A phenylalanine on a helix of the target, an aldolase from Thalassospira, lay in the middle of this binding site. Other hydrophobic side chains surrounded it, with arginines at one edge and aspartates at another. Its partner was a helical minibinder of 69 residues. None of the binders described here was made or assayed; all structures and effects on binding are predictions.

Target sequence: MSDKRLKSFAAKASHSESQHFAEVQRDFVVSIRRNRKLAHWVTEVLGLEKGNDYFSQLNDADLRAAGSDVVVDKVLADLRDRGLELSRADVKAKLEAFEHAAREEYDRENPTVP

Starting binder: SWRELLEELLREEMEEEEREEAAELIEEAIEANGVPISRSTLRYLVRLFKKSKSREEARVFVEYVIAEV

The two are predicted to dock like this:
């Protein structure tokens, strides 16, 4: 569903601007999907319940600065507050794995090469 | 109601000139989807609108996030 709306937006910009807009939209969507996967994992690991909106918290953290460091540091802090002893490198590896998975999903749904 | 909360969040996050456009865009997207929207999600959507580079970008991104909640 959301893919069709993103493609419609990209179709309006039919040149190299179209490629740029498509890349911006792709990066946004991949980040949101990555954050949903990461939030699901954190929610399960920490036993978060009752409308804990960790997905929105990760998305909000992501708005604060370019790159993923703010998201990594937030997740790391939340894990440590609950006594879990994952390193920053462990959390970064989780984020990167989820981002890779999100990117594969997006690319499968939105092929750009025949 | 989420509309009252949205008005409150818009007053906190942006100037009067931007609020009506933001409210219209976010309300349309929520109404089109029909899912319950949490306070945290609503706050994020307001901030997302604020950070967006254009109205077209804001609409696409806001609608996408609502579909993913």
């Amino acid at each position: 569903m959301s893919d069709k709306r993103l493609k419609s937006f990209a179709a309006k910009a039919s040149h190299s601007e179209s490629q740029h807009f498509a890349e911006v939209q792709r990066d946004f969507v991949v980040s949101i999907r990555r954050n949903r996967k990461l939030a699901h994992w954190v929610t399960e690991v920490l036993g978060l319940e009752k409308g804990n909106d960790y997905f929105s918290q990760l998305n909000d953290a992501d708005l604060r600065a370019a790159g993923s460091d703010v998201v990594v540091d937030k997740v790391l802090a939340d894990l440590r507050d609950r006594g879990l002893e994952l390193s920053r490198a462990d959390v970064k590896a989780k984020l990167e794995a989820f981002e890779h998975a999100a990117r594969e999903e997006y690319d499968r749904e939105n092929p750009t090469v025949p | 109601s989420w509309r009252e909360l949205l008005e409150e969040l818009l007053r906190e996050e942006m100037e009067e000139e931007e609020r009506e456009e933001a409210a219209e865009l976010i309300e349309e997207a929520i109404e089109a989807n029909g899912v319950p929207i949490s306070r945290s999600t609503l706050r994020y959507l307001v901030r997302l609108f604020k950070k967006s580079k254009s109205r077209e970008e804001a609409r696409v991104f806001v609608e996408y996030v609502i579909a993913e909640v």

In the starting model, the binder's Leu48, Phe61 and Val65 gathered around that phenylalanine, the target's Phe28. The binder's third helix ran along the target from Asp53 to Leu63, while its fourth reached Arg33 and Arg36. Each mutant was compared with the best design up to that point, called the working design.

The S40V mutant was a large regression from the starting design in predicted binding. Ser40, in the binder's third helix, had rested against the target's Asp53, whereas valine lay against Ser56. A branched, nonpolar side chain probably suited this polar patch less well than a small hydroxyl did. Serine was retained.

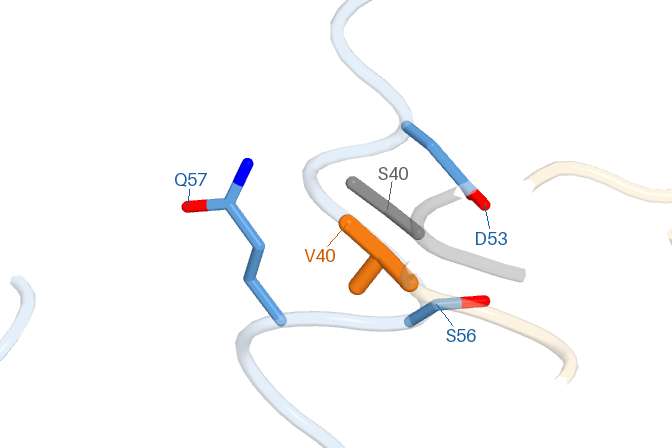
S40V beside the target's Asp53, Ser56 and Gln57, with the old side chain in gray, the new one in orange and target residues in blue. Throughout, dashed lines are the polar contacts of just the one model drawn; the discussion ignores those that don't recur across predictions.

Following F61L, the binder was predicted to bind much more weakly. Phe61, in the fourth helix, had spanned the target's Gln25 and Phe28, but leucine reached only Phe28. The binder's Tyr64 gained contact with Phe28, its Val65 lost the target's Ile32, and its Glu56 came near the like-charged target residue Glu17. Hydrophobicity alone seemed insufficient without the broad ring, and Phe61 stayed.

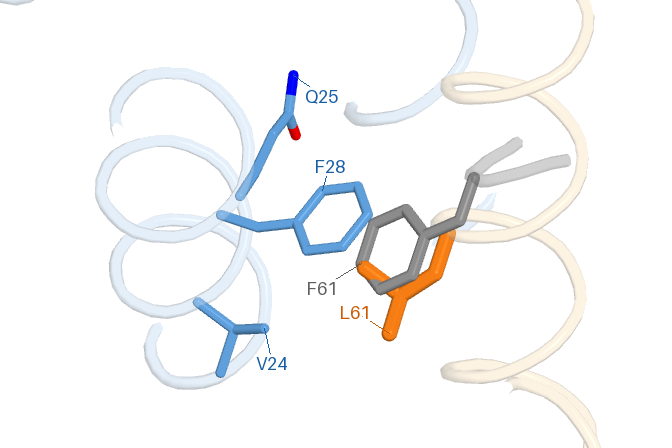
F61L with the target's Val24, Gln25 and Phe28.

Introduced into the same helix, V65I was roughly neutral for computed binding. Isoleucine touched the target's Phe28 and Ile32 just as valine had. The binder's Glu57 and Tyr64 picked up contacts with the target's Phe21 and Phe28, respectively, to no evident benefit. The extra carbon was apparently accommodated but not needed, and it was not carried forward.

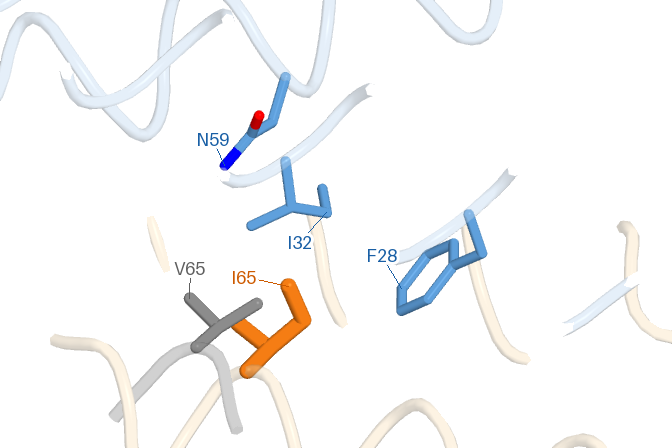
V65I with the target's Phe28, Ile32 and Asn59.

The Y64E mutant was a predicted improvement on the working design. Tyr64, in the fourth helix, had covered the target's Val29 and Ile32 and hydrogen-bonded to Arg33; glutamate kept only Val29. However, the binder's Glu68 now formed a salt bridge with Arg33, and its Val60 met the target's Gln25, while Ser40 and Phe61 lost their respective contacts with the target's Asp53 and Gln25. The benefit may have come from freeing the arginine for a charged partner. Y64E entered the working design.

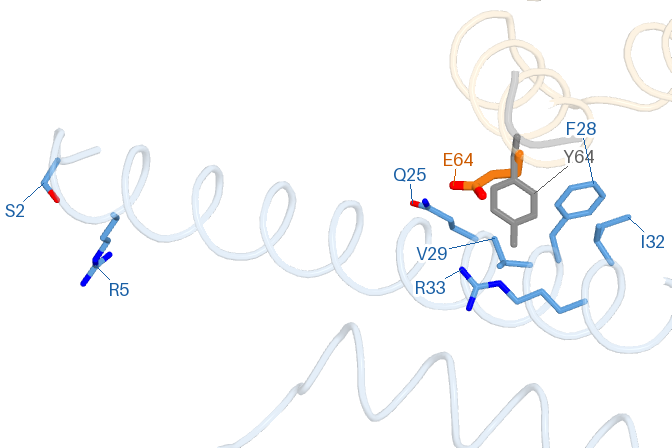
Y64E with target residues including Gln25, Val29, Ile32 and Arg33.

Following T41H, modelled binding was far weaker. Thr41, in the third helix, had hydrogen-bonded to the target's Asp53 and Ser56. Histidine preserved the bond to Asp53 but merely leaned against Ser56. Its rigid, polar ring may have fitted the space poorly, and the mutation was discarded.

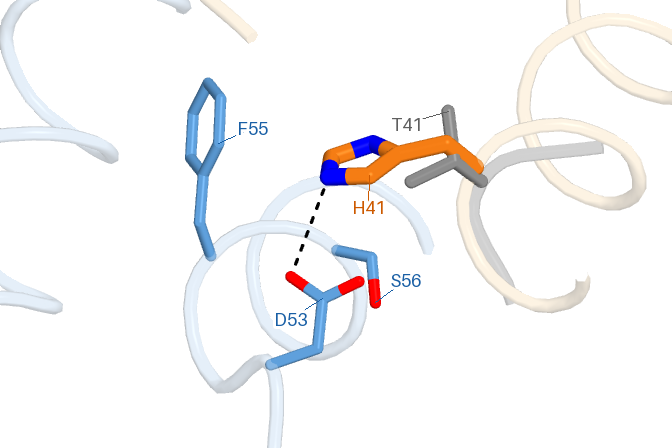
T41H with the target's Asp53, Phe55 and Ser56.

F61G was a severe setback for predicted binding. In the working design, the binder's Phe61 lay against the target's Val24 and Phe28; with glycine, the complex could not be modelled with confidence. Removing the side chain presumably left a hydrophobic gap and may also have loosened the helix. As with leucine, the result argued for keeping the ring.

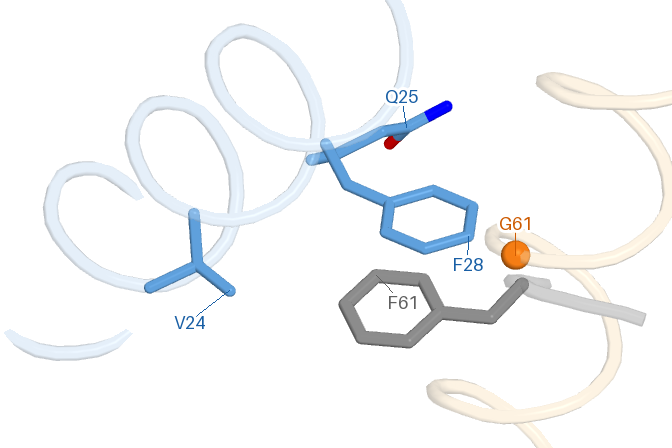
F61G laid onto the earlier design's pose, with the target's Val24, Gln25 and Phe28.

The L48N mutant fell far below the working design in the predictions. Leu48 had reached from the binder's third helix to the target's Phe28, and the asparagine mutant found no reliable placement. An amide is costly to bury without hydrogen-bonding partners, which probably made it a poor neighbor for the ring. Leucine remained.

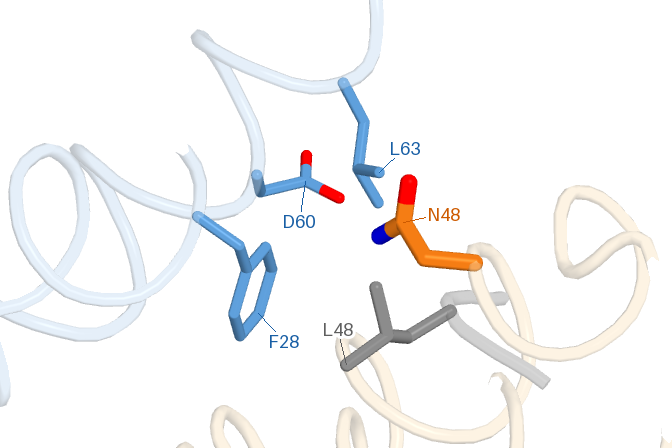
L48N laid onto the earlier design's pose, with the target's Phe28, Asp60 and Leu63.

Following T41M, the binder was predicted to bind much more strongly. Methionine gave up threonine's hydrogen bonds to the target's Asp53 and Ser56 and instead nestled against Phe55 and Ser56. The binder's Ser40 took over hydrogen bonding to Ser56, although its Glu68 lost a backbone hydrogen bond with the target's Arg36. A flexible, nonpolar chain could apparently exploit Phe55 as neither threonine nor histidine had, so a lost hydrogen bond was unlikely to be the whole explanation for T41H. The working design now carried Y64E+T41M.

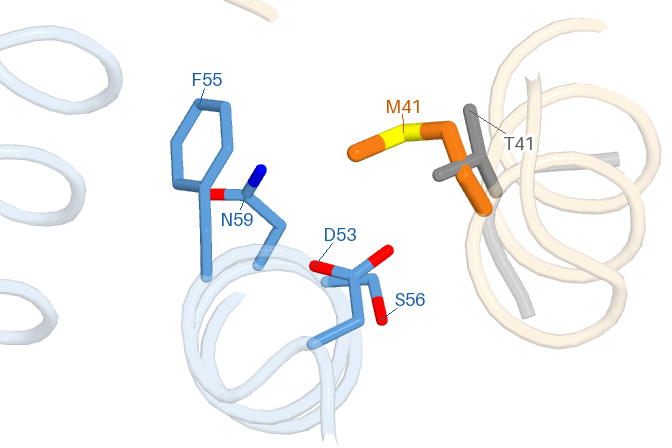
T41M with the target's Asp53, Phe55, Ser56 and Asn59.

At the binder's C-terminus, V69Q made little difference to expected binding. Valine only grazed the target's Phe55 in the working design, and glutamine did the same. So marginal a contact seemed indifferent to polarity, and valine was left in place.

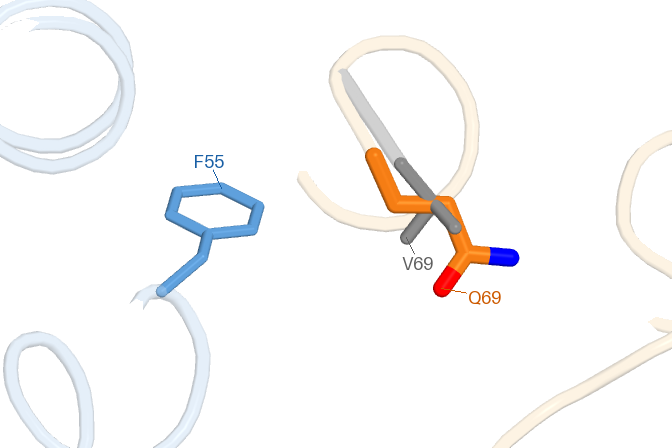
V69Q with the target's Phe55.

S40V, tried again in the new background, was a large predicted regression. The binder's Ser40 now hydrogen-bonded to the target's Ser56, which valine could not do; it settled against Asn59 and the binder shifted. The binder's Ser38 lost its bond to Asp53, and Met41 left Phe55 and Ser56. New contacts with the target's Leu63, Phe28 and Phe21 did not compensate. Both backgrounds thus favored serine, which stayed.

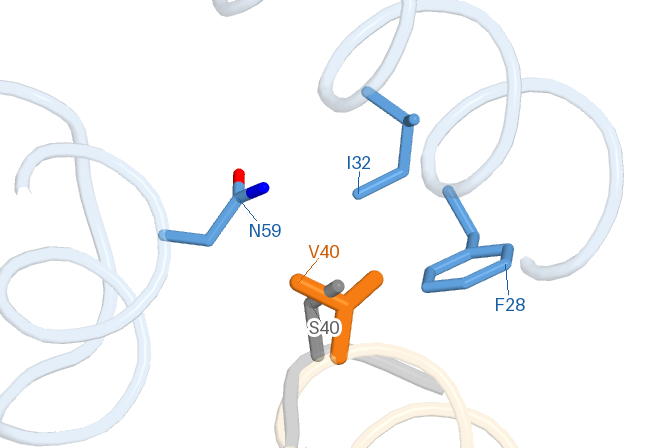
S40V with the old binder laid onto the new pose, showing the target's Phe28, Ile32 and Asn59.

Following E57L, computed binding weakened sharply. The binder's Glu57 had lain against the target's Phe21, but leucine went to Phe28 as the binder moved. In the fourth helix, Val60 and Phe61 gained the target's Phe28 and Ile32, respectively, and Glu64 paired with Arg33. In the third, Ser40 and Met41 lost the target's Ser56, and Tyr44 lost Asp60. The added hydrophobic group seemed to draw one helix into a new position at the other's expense, and it was not adopted.

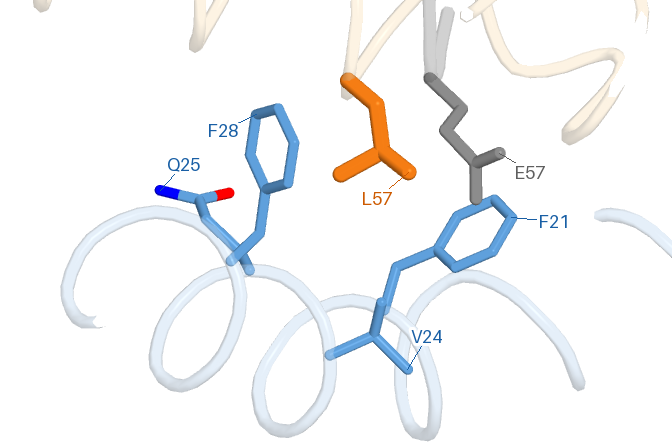
E57L with the target's Phe21, Val24, Gln25 and Phe28.

Introduced into the loop after the third helix, S52V was a major setback for predicted binding. Neither serine nor valine touched the target consistently, and the binder's Glu68 even regained its backbone hydrogen bond with the target's Arg36. The contacts did not explain the loss; valine may have disfavored the loop's shape. Serine was kept.

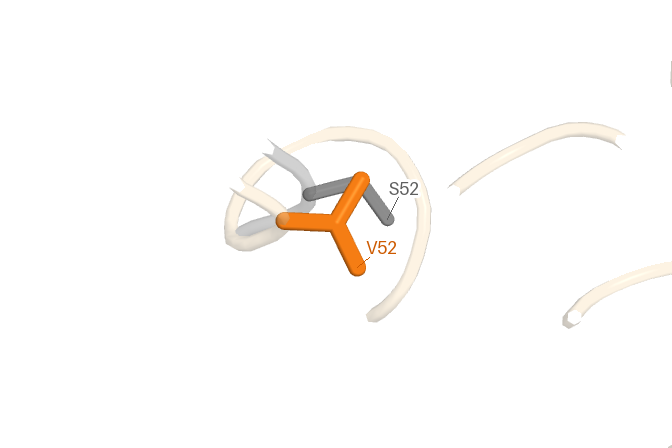
S52V with the old binder laid onto the new pose, and no target residue near enough to draw.

The A32E mutant was about level with the working design in modelled binding. This position, in the binder's second helix, made no lasting contact with the target as either alanine or glutamate. The added charge was probably too remote to matter, and alanine stayed.

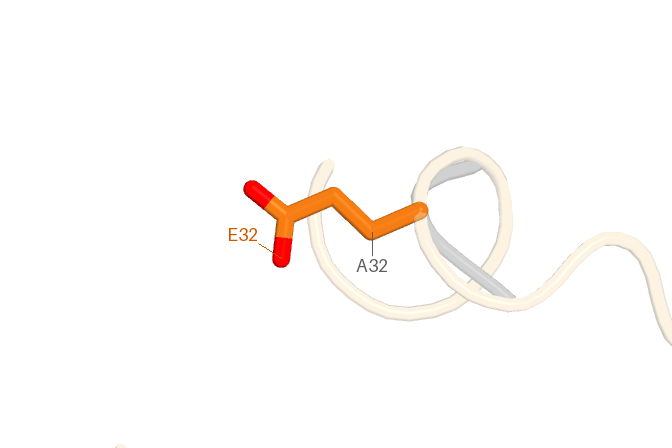
A32E, with no target residue close enough to be shown.

Following E64F, the binder was expected to bind about as strongly as before. Its Glu64 had hydrogen-bonded to the target's Gln25 and touched Val29, whereas phenylalanine spread over Phe28, Val29, Ile32 and Arg33. The binder's Phe61 regained Gln25, while its Glu68 no longer packed against Arg33. Wider nonpolar contact apparently balanced what was lost, suggesting that tyrosine's earlier disadvantage lay in something other than having a ring. Glutamate was retained.

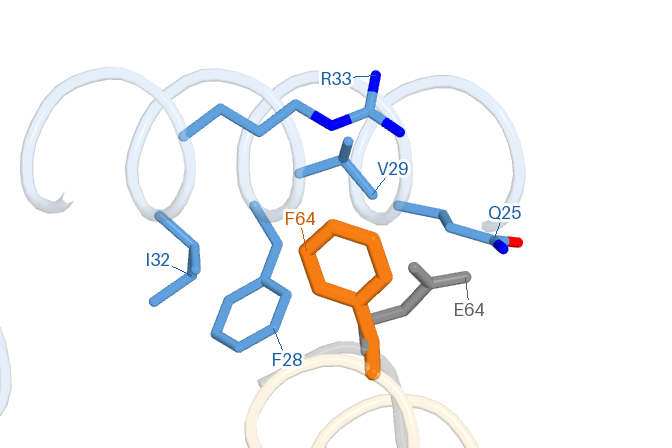
E64F with the target's Gln25, Phe28, Val29, Ile32 and Arg33.

In the third helix, Y44H was a large setback for computed binding. Tyr44 had stretched across the target's Asn59, Asp60 and Leu63, but histidine held no stable contact. The binder shifted, and its Glu68 lost packing against the target's Arg36. The smaller, more polar ring probably could not cover the same surface, so tyrosine remained.

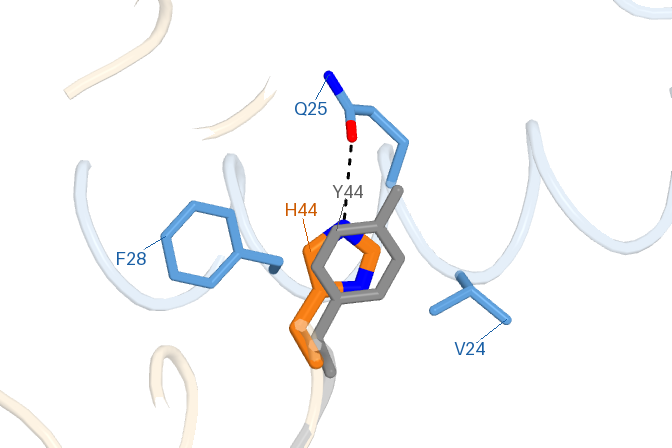
Y44H with the old binder laid onto the new pose, showing the target's Val24, Gln25 and Phe28.

The R47P mutant was a steep predicted regression from the working design. The binder's Arg47 had formed a salt bridge with the target's Asp60, and with proline no dependable complex emerged. Proline both removed the charge and placed a helix breaker within the third helix, so the two effects could not be separated. The mutation was dropped.

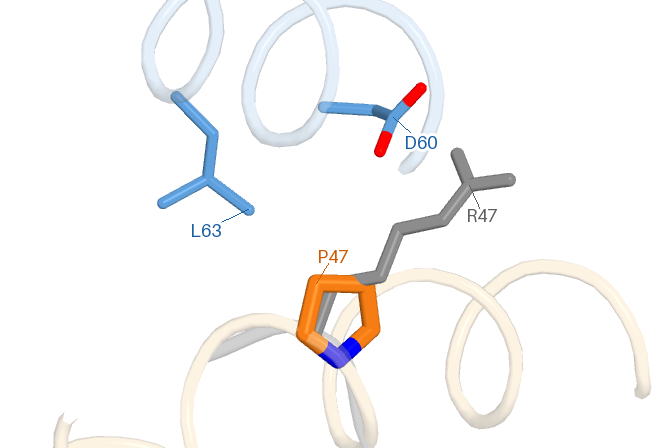
R47P laid onto the earlier design's pose, with the target's Asp60 and Leu63.

The best design overall was Y64E+T41M, with a confidently modelled interface and predicted binding far better than that of the starting binder.

Final binder: SWRELLEELLREEMEEEEREEAAELIEEAIEANGVPISRSMLRYLVRLFKKSKSREEARVFVEEVIAEV

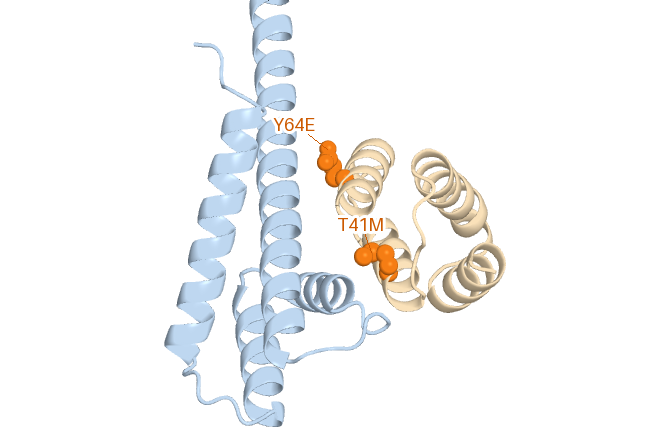
The whole final complex, with the target in pale blue, the binder in pale orange and the side chains that differ from the start as orange spheres.

The predictions favored a hydrophobic cluster around the target's Phe28, with binder leucine at 48, phenylalanine at 61 and valine or isoleucine at 65. Along the binder's third helix, they favored a small hydroxyl at 40 for the target's Ser56, a flexible nonpolar chain at 41 for Phe55, and tyrosine at 44 across Asn59, Asp60 and Leu63. Salt bridges flanked these contacts, from the binder's Arg47 to the target's Asp60 and from its Glu68 to Arg33 and Arg36, although Glu68 was never varied. Binder position 64 accepted glutamate or phenylalanine, and positions 32 and 69 tolerated the polar replacements tried.

The models disfavored shrinking the binder's Phe61, making position 48 polar, and placing histidine at 41 or 44 or proline at 47. They also disfavored the hydrophobic replacements at 40, 52 and 57. Added nonpolar surface was predicted to help where it reached the target's Phe55 while both binder helices stayed seated.